Designing a nanobody against a plasmid stabilization protein

Target, a plasmid stabilization protein from Campylobacterales: MKIVYEEHFVKSLKNILSYIALDKKSAAKTFKSKLITHIGQIPNNPKMYKKSFYSNDETYRDMAFQGYTVTYKIEQTEIKILEIFKWQDK

Starting nanobody, numbered sequentially rather than by an antibody scheme: DVQLVESGGGLVQPGGSLRLSCVASGFTLSLWFVGWVRQAPGKGLEWVSEIDPFDDISYADSVKGRFAISRDNAKNTLYLQMNRLKPEDTAVYYCARGEGPPGVYDYAGQGTQVTVSS

Co-folded model of the target and the binder:
Amino acid sequence: MKIVYEEHFVKSLKNILSYIALDKKSAAKTFKSKLITHIGQIPNNPKMYKKSFYSNDETYRDMAFQGYTVTYKIEQTEIKILEIFKWQDK
Amino acid sequence: DVQLVESGGGLVQPGGSLRLSCVASGFTLSLWFVGWVRQAPGKGLEWVSEIDPFDDISYADSVKGRFAISRDNAKNTLYLQMNRLKPEDTAVYYCARGEGPPGVYDYAGQGTQVTVSS
């Protein structure tokens, strides 16, 4: 089972990283590195995070990470990483 | 179908330059960790360079300052500009993709031969 990053997630994360980098470039690099590592663990246990608050479908999951929510979808052969946001930005 | 097709290899003298291309089909290149690995005769695979979906670029110490990776999203094509080539750079160069972390790939092309004669 592999990770697939959807275009919306990539765009949103780029914006978040740019914001963090305005304060400290090294903090943005650390944030991304830790986030990618956490996402990489999902295929080992796809249901390890809570059922998504934003969907009735049990295959949608929400991962909390440093004040952000990452929403992903469990499919047969892949985990689709759909979105990253803060509660107030949703 | 996922395909990665490398080209641009050849025979070059030490100090010369080559530009490798990798045309991707069946997936959007800019949404993946993509890079170059190489295999010298009789050796294992060596990671060379990578550009990730978030535009971060990294290089192996052995090629820093001589090689430049780039990506053309409109053409779905990855490039490796190789300058100041050394005999030690002789290898088959493969274009590869992965989901992360850096240097972990799940698909690679057939490769293109680069030979730097001494």

All structures and binding changes described here are computed predictions, and none has been confirmed by measurement.

Problem: The starting nanobody is the first working design. What happens with E99Q, which swaps an acid for a neutral amide in the binder's C-terminal portion?

Solution: The replacement is predicted to strengthen binding, and this candidate becomes the working design. Like the glutamate, Q99 rests against I3 in a target strand, hydrogen-bonds to that residue's backbone, and uses its own backbone to bond with target Y5. It no longer touches target K2, and binder D106 also loses its salt bridge to K2. These losses do not explain the gain, but the charge at 99 appears dispensable.

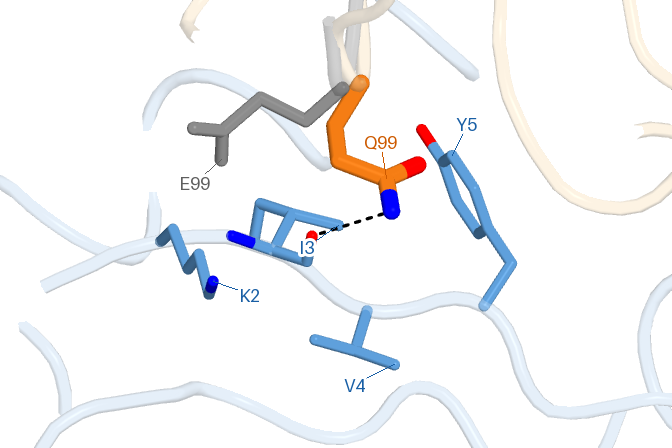
E99Q near target K2, I3, V4 and Y5, with the old side chain gray, the new one orange and target residues blue. Each close-up shows one of several predicted models, with close polar atoms joined by dashes; the text counts only contacts that most of the models share.

Problem: How does the binder fare with L31F, which puts an aromatic ring in CDR1?

Solution: Computed binding goes down sharply. L31 lies against E7 and V10 on a target helix, whereas the phenylalanine candidate cannot be placed reliably. The ring may be too bulky for that spot.

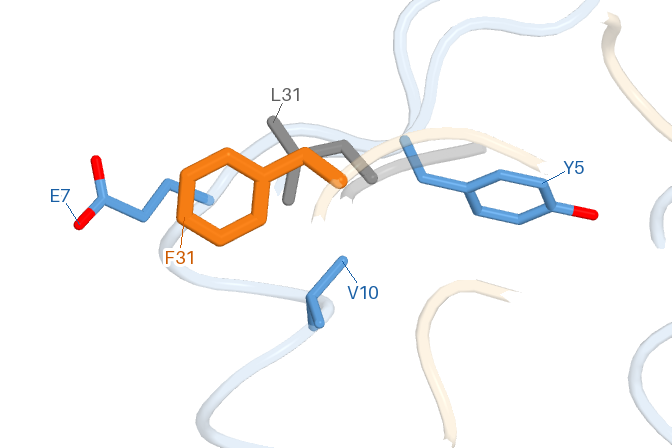
L31F beside target Y5, E7 and V10.

Problem: What does L31D, a small acid at the same binder position, do?

Solution: It comes out far behind in the prediction. No dependable binding arrangement emerges. Aspartate would plausibly repel target E7 and offer V10 little of the nonpolar surface that leucine supplies.

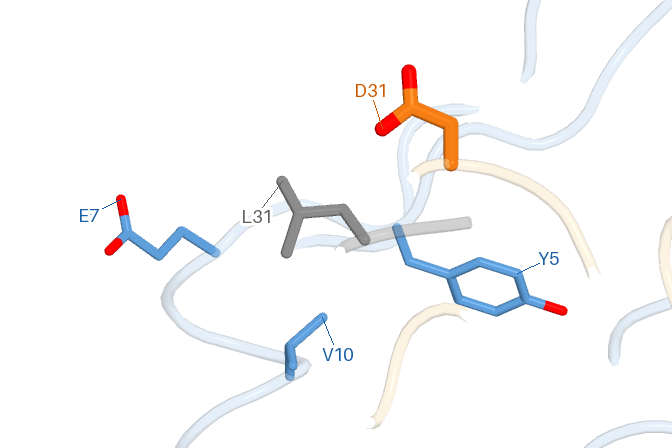
L31D beside target Y5, E7 and V10.

Problem: In the binder's CDR2, D52N removes a charge while roughly preserving shape. What follows?

Solution: The replacement is predicted to destabilize the complex greatly. D52 forms a salt bridge with K32 on a target helix, and with asparagine the model is unsure how the binder sits. Since the two side chains are similar in size, the charge is probably what matters.

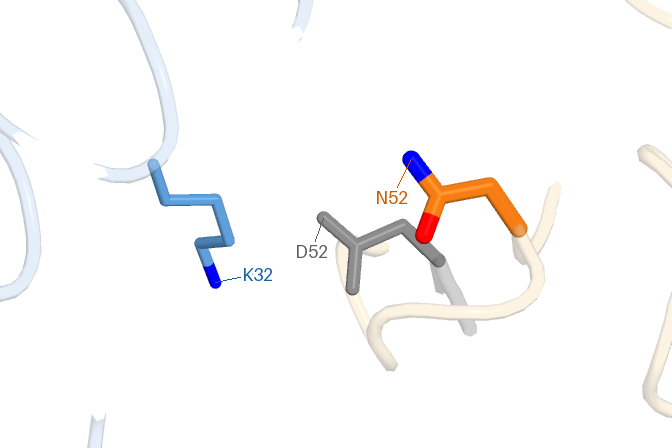
D52N with target K32.

Problem: What is the effect of D56W, which trades another CDR2 acid for a large aromatic side chain?

Solution: Computed binding goes up substantially, and W56 enters the working design. The aspartate offers a salt bridge to target K32, while tryptophan spreads across the target's helical residues K25, A28, K29 and K32. Lysine has a long hydrocarbon stem beneath its charged tip, so these residues probably offer a nonpolar surface that a broad ring can cover.

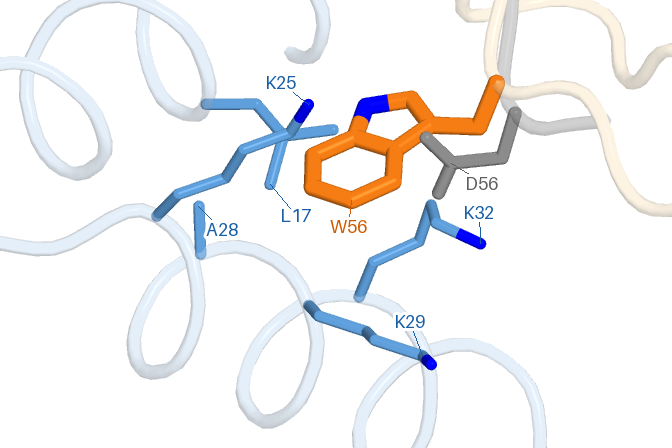
D56W among target L17, K25, A28, K29 and K32.

Problem: D55E lengthens a CDR2 acid by one carbon. How does this candidate compare?

Solution: By the model, it is much less likely to bind. E55 keeps the salt bridge that D55 makes with target K14 and also packs against that lysine, so the contacts do not account for the drop. One possibility is that the longer, more flexible chain costs more to hold in place.

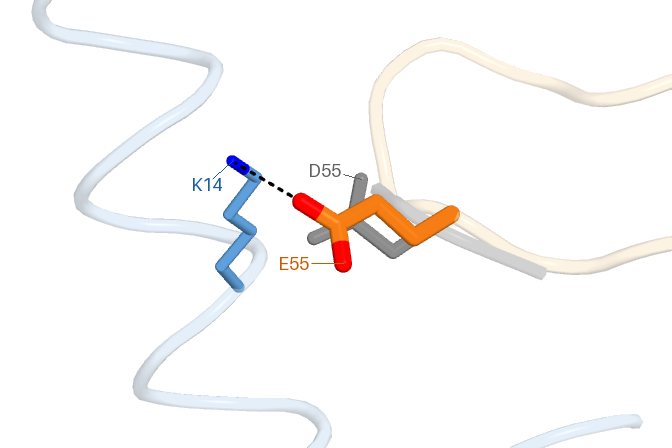
D55E with target K14.

Problem: What happens when P53I replaces the proline in the binder's CDR2?

Solution: Binding is predicted to weaken markedly. P53 sits against target V10, and the isoleucine candidate has no trustworthy placement. Both residues are nonpolar, which suggests that proline's compact shape or its restraint on the loop backbone is important.

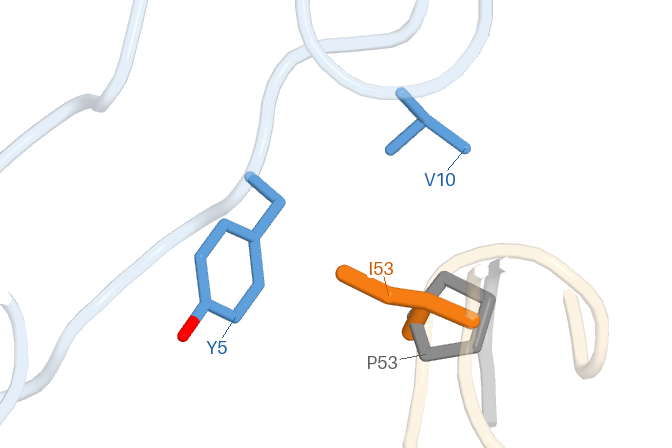
P53I near target Y5 and V10.

Problem: How does D52Y/G100E fare, with a ring in CDR2 and an acid next to binder Q99?

Solution: The pair falls far behind the working design in the prediction. Beforehand, D52 pairs with target K32 and G100 only grazes target I36. Afterward, the binder's position is too uncertain to assign contacts. Losing the acid at 52 would fit the D52N result, but the two replacements cannot be judged separately here.

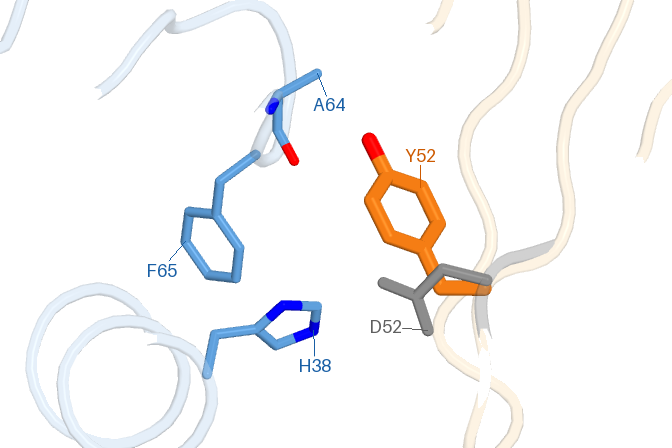
D52Y with target H38, A64 and F65, the old binder superimposed on the new pose.

Problem: S58Y/Q99S enlarges a CDR2 side chain and shortens the one at binder position 99. What is the result?

Solution: Together they are predicted to stabilize the complex, and both are carried forward. S58 has no consistent target contact, whereas Y58 reaches target K32 with a hydrogen bond. S99 keeps the packing on target I3 and the backbone bond to Y5. It also bonds to the I3 backbone, a contact that Q99 shows when first introduced but lacks in the model of the design it comes from here. Binder F54 additionally meets target K14. Either replacement, or both, could be responsible for the gain.

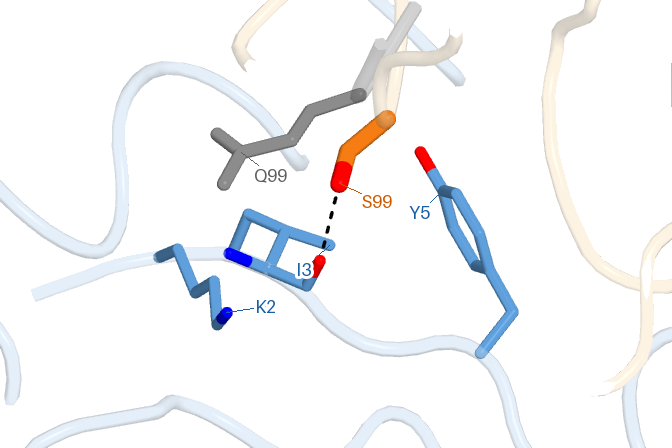
Q99S beside target K2, I3 and Y5.

Problem: What does F54V, a smaller nonpolar residue in CDR2, do to the working design?

Solution: Computed binding drops steeply. F54 contacts target F9, V10, L13, K14, L17, K32 and I36, a largely hydrophobic patch formed by helices. Valine retains L13, K14, L17 and K32 but loses F9, V10 and I36, probably because it is too short to fill the site. A new contact between binder W56 and target L17 does not appear to compensate.

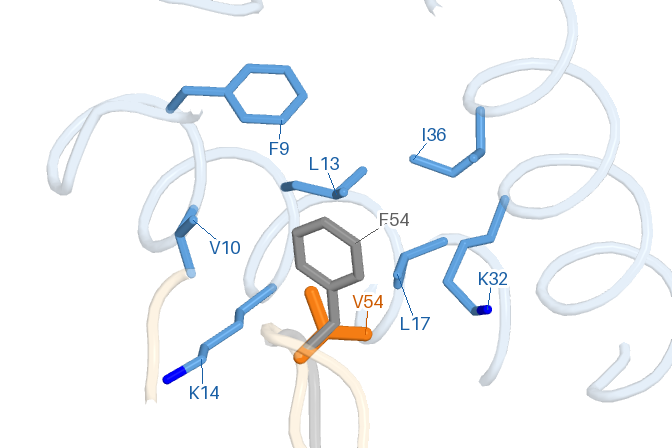
F54V among target F9, V10, L13, K14, L17, K32 and I36.

Problem: With Y58 and S99 now in the binder, what comes of restoring the original acid through W56D?

Solution: This candidate comes out behind in the prediction. Aspartate makes salt bridges with target K29 and K32 in place of tryptophan's packing on A28, K29 and K32, and binder F54 loses touch with target F9. Covering this surface seems to be worth more than pairing with its charges.

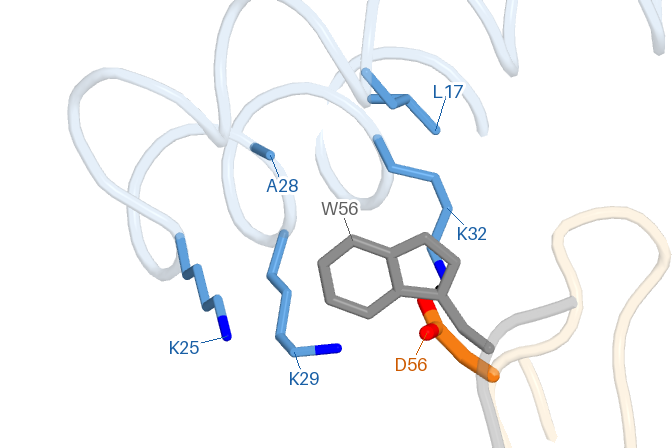
W56D near target L17, K25, A28, K29 and K32.

Problem: How does a neutral polar residue, introduced by W56Q, perform at that position?

Solution: It is predicted to weaken binding greatly. Of tryptophan's target partners, glutamine keeps only K29, and binder F54 loses its contact with target K14. Glutamine offers neither a broad ring nor a negative charge, which may explain why it costs more than aspartate.

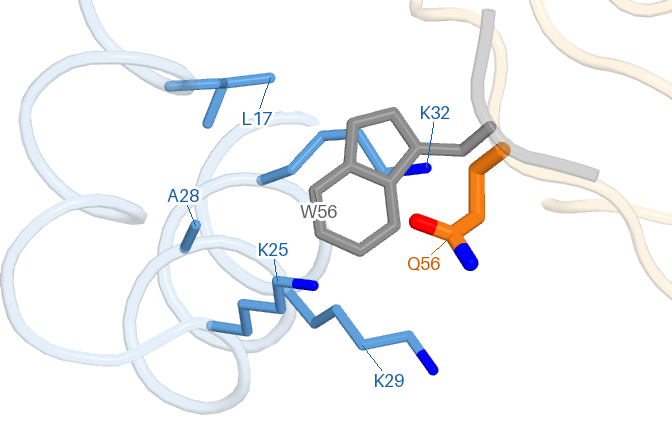
W56Q near target L17, K25, A28, K29 and K32.

Problem: What follows from F54E, which turns a CDR2 aromatic residue into an acid?

Solution: The candidate is far less likely to bind, by the model. The extensive packing of F54 gives way to an arrangement too uncertain to interpret. A carboxylate is costly to remove from water and presumably suits target F9, V10, L13 and I36 poorly, even with lysines nearby.

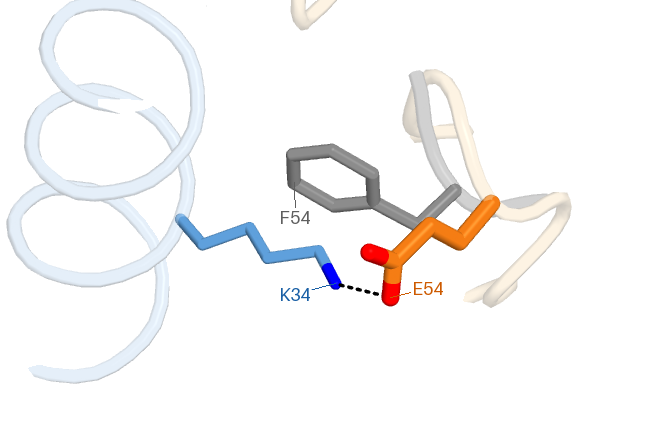
F54E with target K34, the old binder superimposed on the new pose.

Problem: How does the binder respond to D55Q, a longer and uncharged side chain in CDR2?

Solution: Computed binding goes down by a wide margin. Glutamine cannot reproduce the salt bridge from D55 to target K14, and no convincing complex is found. Taken with D55E, this suggests that a short side chain matters here, perhaps along with its charge.

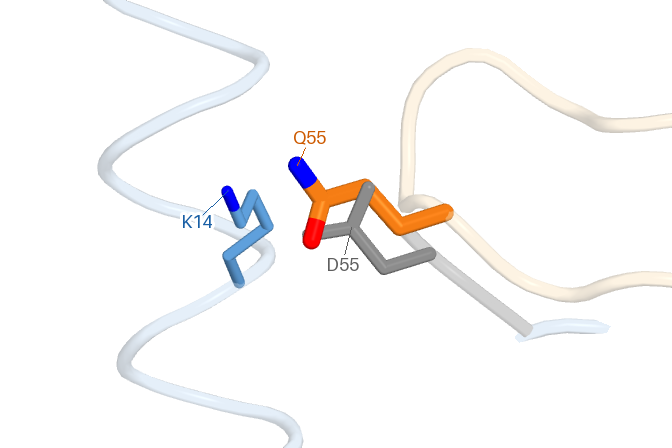
D55Q with target K14.

Problem: W56D/S99E returns two binder positions to their starting residues while keeping Y58. What happens?

Solution: The combination is predicted to destabilize the complex severely. In the working design, W56 covers target A28, K29 and K32, while S99 holds the strand at I3 and Y5. The candidate's own contacts cannot be read with confidence. W56D alone has a milder effect, so glutamate at 99 probably adds to the loss, in keeping with E99Q.

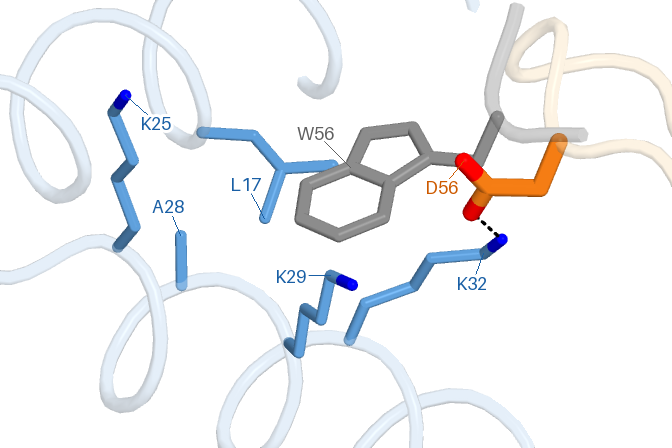
W56D with target L17, K25, A28, K29 and K32.

Problem: What is the effect of L31W, which places the largest aromatic side chain in CDR1?

Solution: The prediction puts this candidate far behind. The model finds no reliable fit to replace leucine's packing on target E7 and V10. With phenylalanine and aspartate also disfavored, the site appears to suit a nonpolar residue of moderate size.

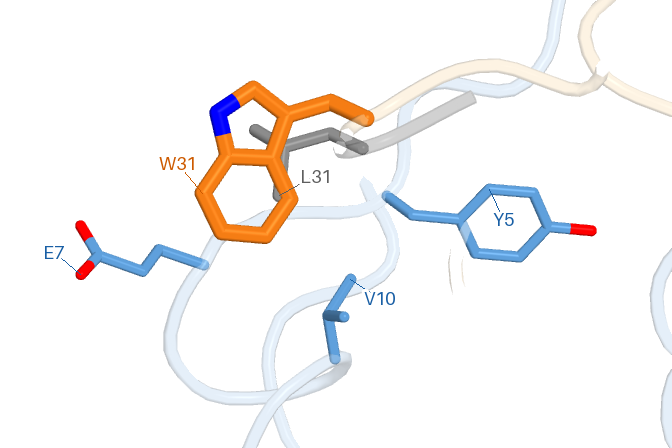
L31W beside target Y5, E7 and V10.

The best design overall carries D56W/S58Y/E99S relative to the start: DVQLVESGGGLVQPGGSLRLSCVASGFTLSLWFVGWVRQAPGKGLEWVSEIDPFDWIYYADSVKGRFAISRDNAKNTLYLQMNRLKPEDTAVYYCARGSGPPGVYDYAGQGTQVTVSS

It comes out far ahead of the starting nanobody in the prediction, although confidence in its modelled interface is only moderate.

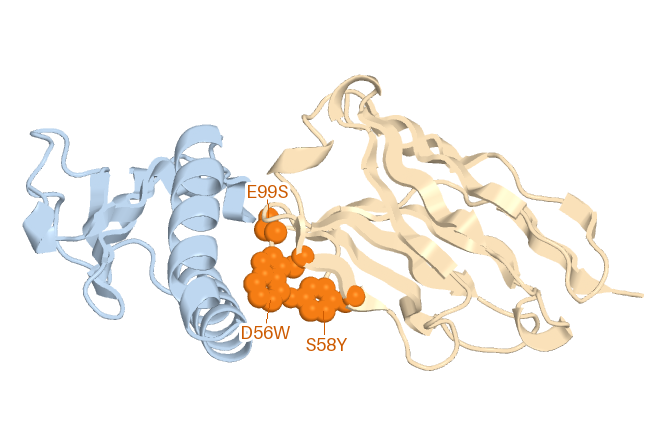
The whole final complex, with the target pale blue, the binder pale orange and side chains that differ from the start shown as orange spheres.

Against this target, the predictions favor a CDR2 that combines aromatic packing with short acids. Binder F54 fills the hydrophobic helical patch, W56 covers target A28 and the neighboring lysines, and D52 and D55 pair with target K32 and K14, respectively. Binder L31 and P53 supply compact nonpolar contacts at target V10. Along the target strand, the model prefers a neutral polar residue at binder position 99, hydrogen-bonded to I3 and Y5. Binder Y58 adds a hydrogen bond to target K32, though its benefit is seen only together with S99. Binder W32 touches target V4 and F33 meets Y5 and I36, but neither is tested by replacement.

The predictions argue against large rings or an acid at binder position 31, losing the aspartate at 52, isoleucine at 53, shrinking or charging 54, lengthening 55, trading the ring at 56 for a smaller polar group, and glutamate at 99.